Student: The target is a DUF86 domain-containing protein: MRRDIKLYVNDILDAILAIEKFVEGMNFEKFKRDDKTSSAVIRKFEIIGEATKHIPDEIRQKYPNIPWKEMAGFRDKLIHFYFGIKYELVWNTIKIELPELKNKIEKVLKELGGE
The starting minibinder is: DVVQHRLDLLAFLIGSADNAEDAKEYADALLENYKEAKAKGVKFSKEKVLQFLREEIEFVKSSDYHGPKIKKEVLEILEKLIEKIKAQ

A model of the two together, with the target as the first chain:
């Protein structure tokens, strides 16, 4: 495994952890009203997407339970909604999808460290 | 609701798919998850799913996100999926 692959996977994990910290103690109504926090969350999804684009197919195939394609494009798809951010979809992704994704990414990092 | 979110996310992914093959894959996944949740007695809103799919149709129709060929294909996939969900 190349060192740069491990760095990109770590960037994904760091972005997930940052999102969790940003929304700590919030509910959906606070998230929707807090433009600073929601903008920071969207920026972290951009980081996740960019880092994911650097993950080679060889690695993606080893971890088919990670939604690599969706991760790479999620932020871009949100930005292409001319009429604004789907705050409920973003919020539910944070609360429902990110915990599972975090665990899966942690596993990838551990296994990359062992070669 | 986890099931409702999964159905809504898949609907969103159909409308924003980069190509027809991905849109079809997401649509098939949505229908499969819908049938499984219904069979297991999981509570979710059929009407919310249909409404989300209609919103995706309006996005695809009103947007330059897709080229004309992909737009046509995605709309056909969404319309067929709505009819399949209505039949459930």
């Amino acid at each position: 495994m190349r060192r740069d692959i491990k760095l990109y996977v770590n960037d994904i994990l760091d972005a997930i952890l940052a999102i969790e910290k940003f929304v700590e103690g919030m509910n959906f109504e606070k998230f929707k009203r807090d433009d600073k926090t929601s903008s920071a969350v969207i920026r972290k999804f951009e980081i996740i997407g960019e880092a994911t684009k650097h993950i080679p197919d060889e690695i993606r195939q080893k971890y088919p339970n990670i939604p690599w394609k969706e991760m790479a494009g999620f932020r871009d798809k949100l930005i292409h909604f001319y009429f604004g951010i789907k705050y409920e979809l973003v919020w539910n992704t944070i609360k429902i999808e990110l915990p599972e994704l975090k665990n899966k990414i942690e596993k990838v990092l551990k296994e990359l460290g062992g070669e | 609701d986890v099931v409702q979110h999964r159905l809504d996310l898949l609907a969103f992914l159909i409308g924003s798919a980069d190509n027809a093959e991905d849109a079809k894959e997401y649509a098939d996944a949505l229908l499969e998850n819908y049938k499984e949740a219904k069979a297991k007695g999981v509570k979710f809103s059929k009407e919310k799913v249909l409404q989300f799919l209609r919103e995706e149709i309006e996005f695809v129709k009103s947007s330059d996100y897709h080229g004309p060929k992909i737009k046509k294909e995605v709309l056909e996939i969404l319309e067929k999926l709505i009819e399949k969900i209505k039949a459930q």
Where do they meet?

Tutor: Binder helix 1 lies against a largely helical site that includes target F74, K77, L89 and E97. Helix 2 reaches target K69 and E70, and helix 3 meets target F81, K86 and E88. All structures and rankings here come from computation, not from measurements of binding.

Student: What happens with binder substitutions H5N, F12E and D22L together?

Tutor: In helix 1, H5 touches target N92, T93 and I96 and hydrogen-bonds to E97, while F12 nestles among target F74, K77, F81, K86 and L89. D22, in helix 2, pairs with target K69. The variant ranks worse, with no reliable pose. Putting charge in a partly hydrophobic patch may hurt, but the substitutions cannot be judged separately.

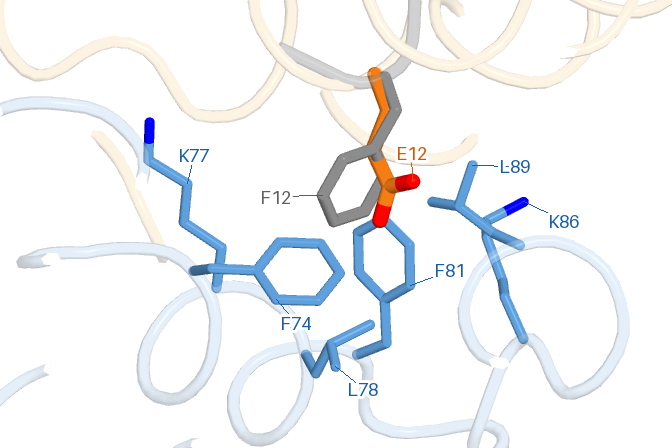
F12E overlaid on the earlier pose near target F74, K77 and L89, with the old side chain gray, the new orange and target residues blue. Dashes in these pictures mark polar contacts in a single prediction; the description keeps to bonds found in a majority of the models.

Student: And L9N alone?

Tutor: L9, in helix 1, rests against target L89. Predicted affinity decreases, and the binder's placement becomes uncertain. A short polar amide probably suits that nonpolar neighbour poorly.

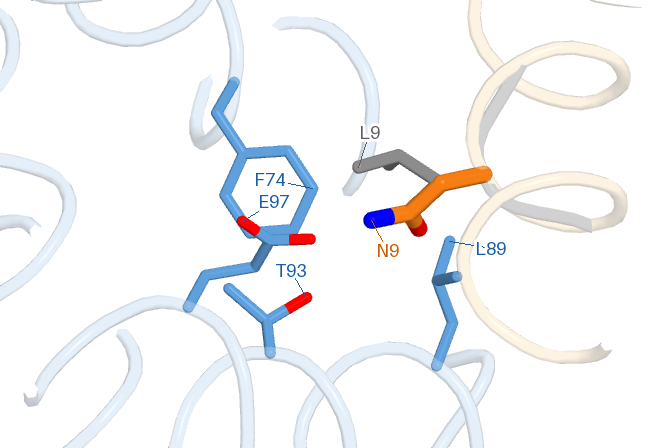
L9N overlaid on the earlier pose near target F74 and L89.

Student: What about S62N?

Tutor: S62, in helix 3, has no consistent target contact. This variant ranks better and becomes the reference, the design that subsequent variants build on and are compared with. N62 meets target Y82 and F83. Binder E56 gains a salt bridge to target K77, and binder E58 and F59 gain contacts with target F83 and K77, respectively. The longer side chain may help seat helix 3.

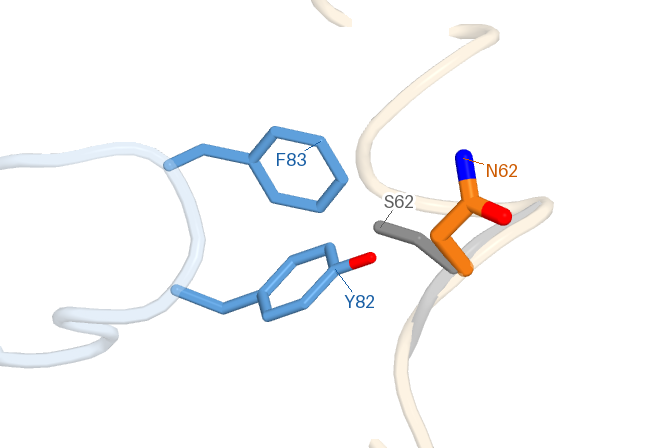
S62N near target Y82 and F83, with the old binder overlaid on the new pose.

Student: How do D8S, L9I and L13K fare together?

Tutor: All lie in helix 1: D8 grazes target L89, L9 touches target F74 and L89, and L13 meets target E70. The combination ranks far worse and lacks a dependable pose. Altered branching and added charge might disturb packing, though no single cause is isolated.

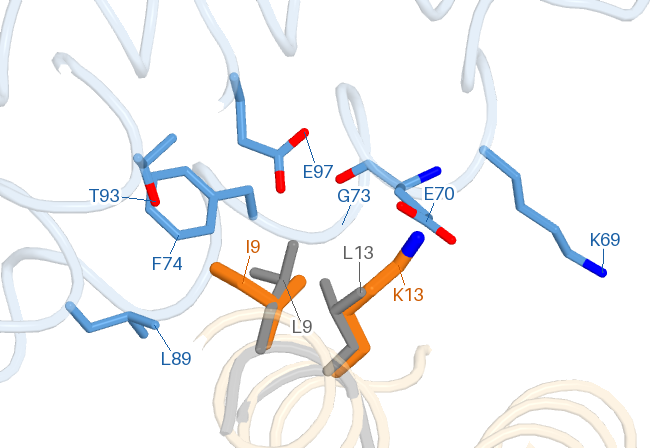
L9I and L13K overlaid on the earlier pose near target E70, F74 and L89.

Student: What does E55W do?

Tutor: E55, in helix 3, forms a salt bridge with target K86. Predicted affinity decreases sharply, and no clear pose emerges. Tryptophan removes the negative charge and adds bulk, either of which could be costly.

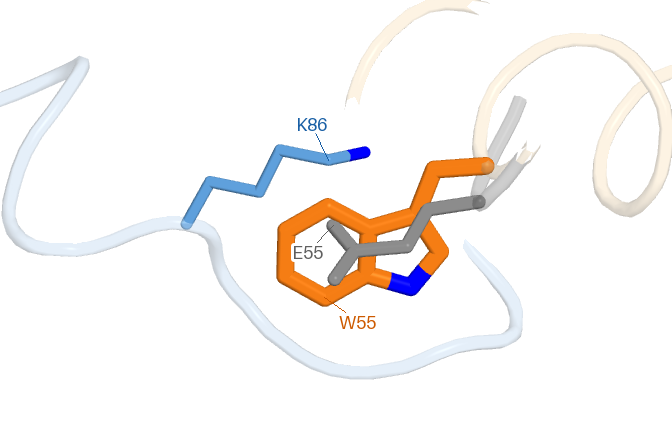
E55W beside target K86.

Student: And E55Y?

Tutor: Tyrosine replaces the same partner of target K86. It too ranks far worse, with placement unresolved. Together, the aromatic variants suggest that this position favors an acid.

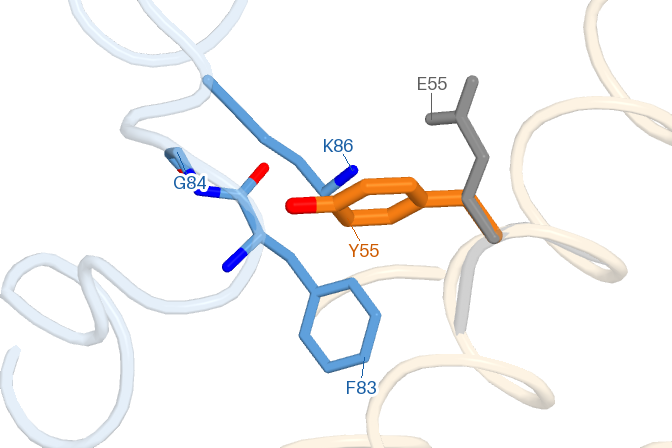
E55Y overlaid on the earlier pose near target F83 and K86.

Student: What about S16G, in helix 1?

Tutor: S16 hydrogen-bonds to the backbone of target G73 and lies against target K77. The variant ranks far better and is the new reference. G16 only brushes that lysine, while binder V2 gains contact with target I96, binder R6 pairs with target E97, and binder Y65 loses contact with target D76. Glycine usually destabilizes helices, but removing the side chain may let this one settle more favorably against the target.

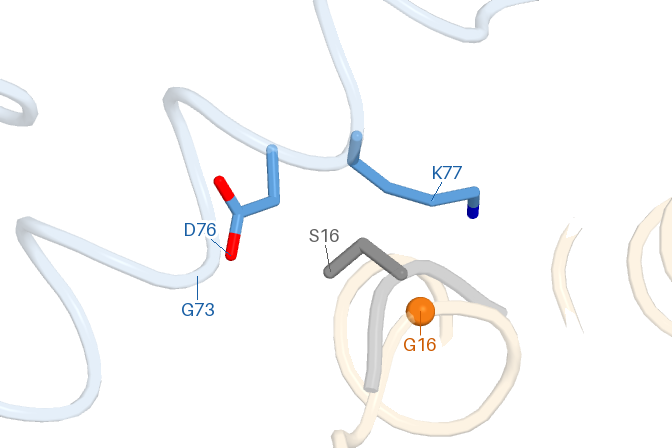
S16G beside target G73, D76 and K77.

Student: How does F12V compare?

Tutor: F12 touches target F74, K77, F81, K86 and L89, and its backbone hydrogen-bonds to K77. Valine ranks far worse. It keeps contact with target K77, K86 and L89 but loses both aromatic partners and the hydrogen bond; binder R6 also loses its salt bridge. Valine is probably too small to span this patch.

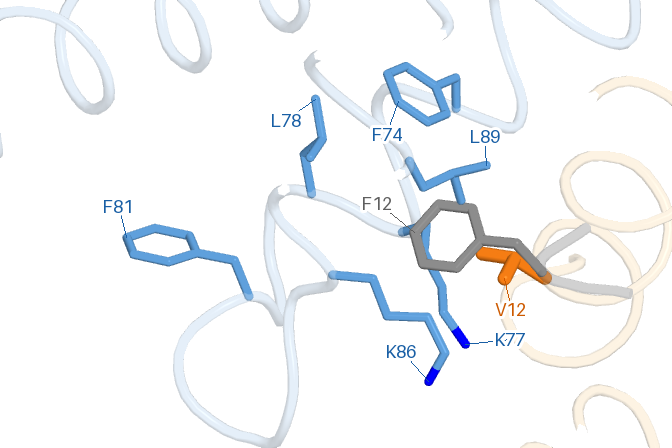
F12V among target F74, K77, F81, K86 and L89.

Student: Suppose H5Q, G16D and D22E come together?

Tutor: H5 holds its hydrogen bond to target E97, G16 skims target K77, and D22 pairs with target K69. There is a large decrease in predicted affinity, without a trustworthy pose. Aspartate may crowd the spot where glycine outranks serine, but the other substitutions could also contribute.

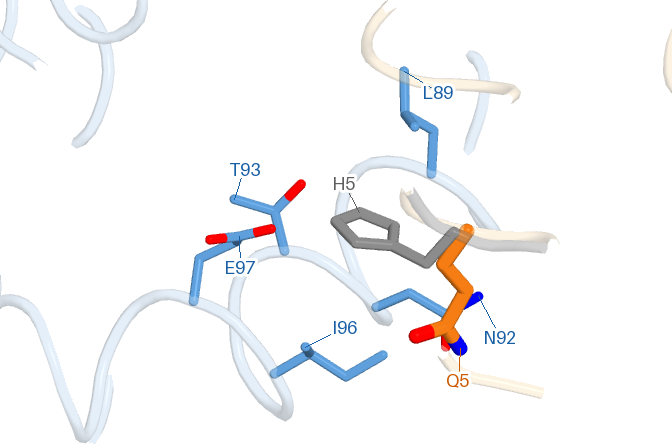
H5Q overlaid on the earlier pose near target N92, T93, I96 and E97.

Student: What happens with Y65R?

Tutor: Y65, in a binder loop, leans on target H80. The ranking is about the same, so the reference stays. R65 forms a salt bridge with target D76, apparently exchanging one contact for another of similar value.

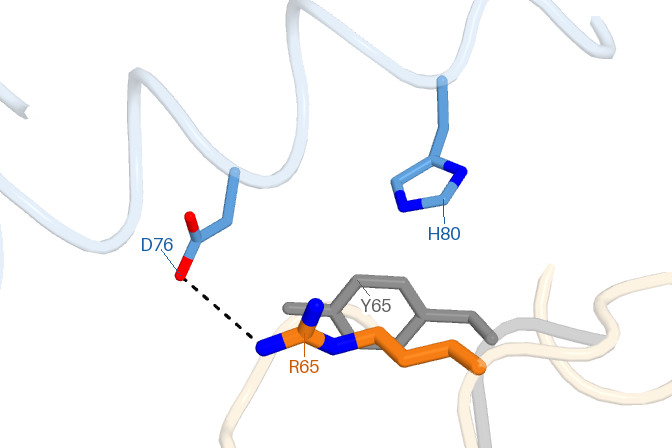
Y65R beside target D76 and H80.

Student: And L9A, L10I and F59L together?

Tutor: In helix 1, L9 contacts target F74 and L89, and L10 grazes target E70. F59, in helix 3, meets target K77, H80 and F83. Predicted affinity is essentially unchanged, and none is kept. A9 only brushes target L89 and E97, I10 has no steady partner, and L59 shifts to target F81, F83 and G84. Binder S63 and Y65 also reach target F81, perhaps offsetting the lost salt bridges of binder R6 and K48.

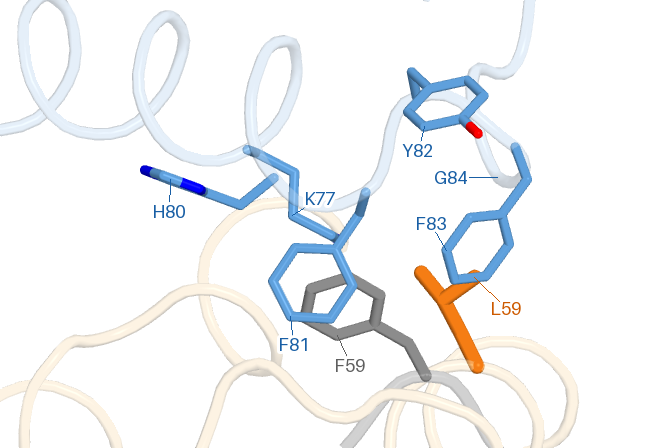
F59L among target K77, H80, F81, F83 and G84.

Student: What does Y65H do?

Tutor: It replaces the loop tyrosine lying against target H80. The variant ranks about level with the reference, which stands. H65 makes only glancing contact with target D76, suggesting that the tyrosine's packing contributes little.

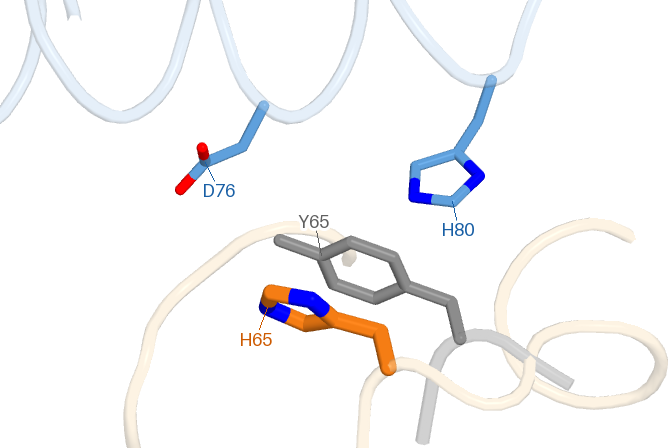
Y65H beside target D76 and H80.

Student: And E58A?

Tutor: E58, in helix 3, rests on target F83. Predicted affinity holds roughly steady, so E58 stays. Alanine still touches that ring, so the carboxylate seems dispensable.

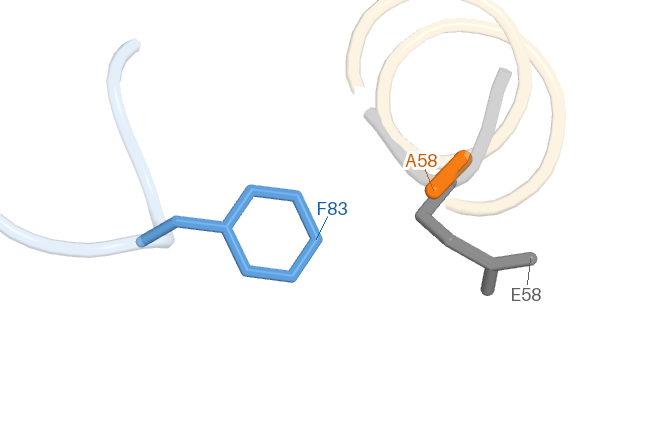
E58A beside target F83.

Student: How about D8F, L13W and F52V?

Tutor: D8 skims target L89, L13 fits against target E70, G73 and F74, and F52, in helix 3, touches target K86. This variant ranks far worse and cannot be placed reliably. Larger rings may crowd helix 1 while valine removes packing, but these effects are not separable.

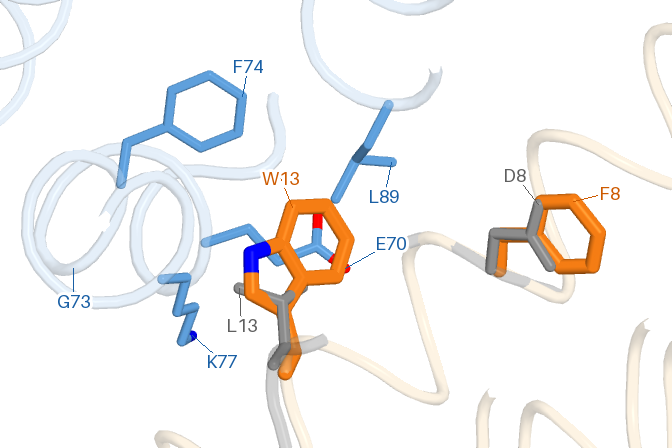
L13W and D8F near target E70, G73, F74 and L89.

Student: What happens with L9K?

Tutor: L9 sits against target F74 and L89. Predicted affinity increases, making this the reference. K9 keeps both contacts and forms a salt bridge with target E97, which binder R6 gives up. Lysine's long hydrocarbon stem probably stands in for leucine while its charged tip reaches the acid, a combination asparagine cannot offer.

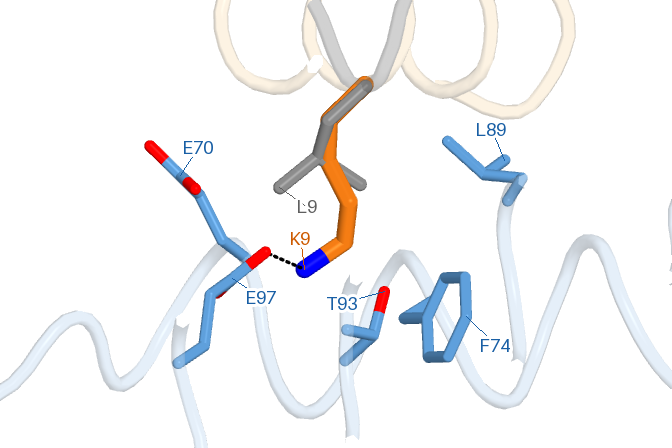
L9K among target F74, L89 and E97.

Student: And E25D, E55D and Y65M together?

Tutor: E25, in helix 2, pairs with target K69, E55 pairs with target K86, and Y65 now touches target D76 and H80. The variant ranks better, and all three are carried forward. D25 has no steady target contact, D55 keeps the salt bridge, and M65 retains both neighbours. These contacts do not explain the gain, and no substitution can take sole credit.

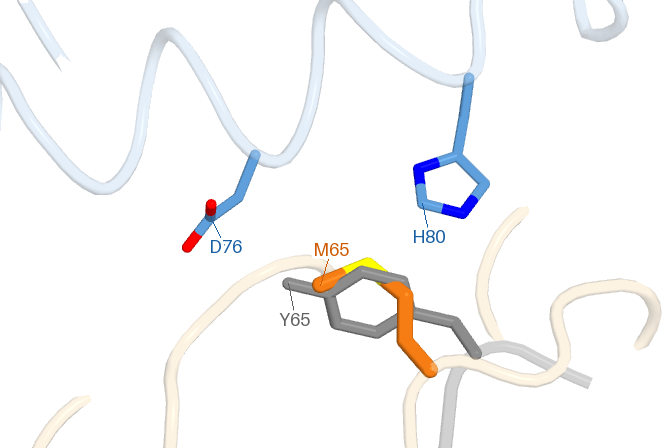
Y65M beside target D76 and H80.

Student: What about Y26A?

Tutor: Y26, in helix 2, lies against target E70. Alanine ranks worse, so tyrosine stays. A26 has no lasting target contact, presumably because a methyl group cannot reach across.

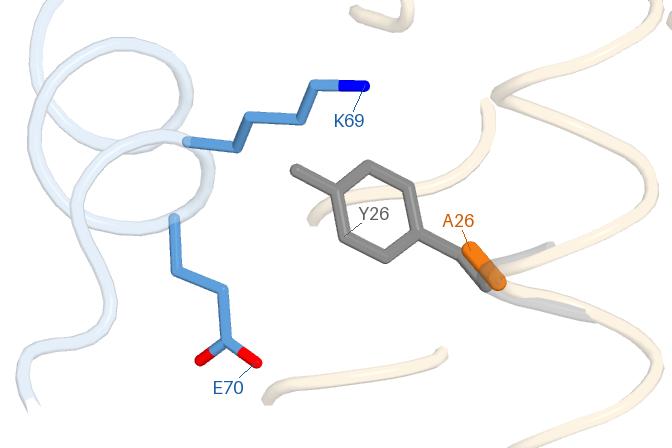
Y26A beside target K69 and E70.

Student: Which design ranks best overall?

Tutor: The one carrying L9K, S16G, E25D, E55D, S62N and Y65M. It ranks far better than the start, and its interface is predicted with confidence. Its sequence is: DVVQHRLDKLAFLIGGADNAEDAKDYADALLENYKEAKAKGVKFSKEKVLQFLRDEIEFVKNSDMHGPKIKKEVLEILEKLIEKIKAQ

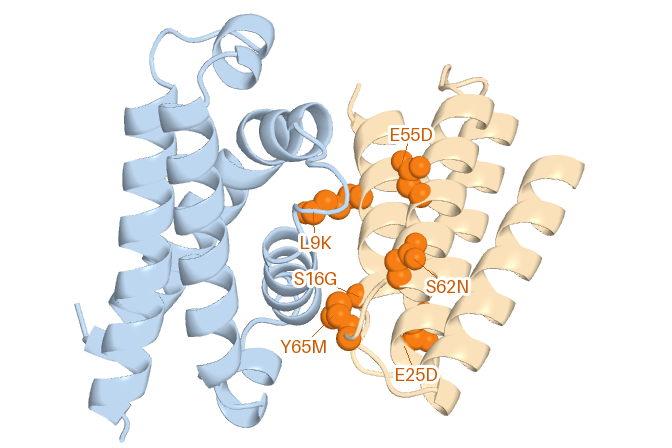
The final complex, with the target pale blue, the binder pale orange and side chains that differ from the start as orange spheres.

Student: What does this target want from a binder?

Tutor: On binder helix 1, the predictions favor a large ring at 12 against target F74 and L89, a long positive side chain at 9 reaching target E97, and glycine at 16. Binder H5 and L13 also sit closely against the target, though neither is varied alone.

On helices 2 and 3, they favor tyrosine at 26 against target E70, an acid at 55 facing target K86, and asparagine at 62 beside target F83. Binder positions 58 and 65 appear more tolerant. The predictions argue against aromatics at 55, a short amide at 9, and shrinking the side chains at 12 or 26.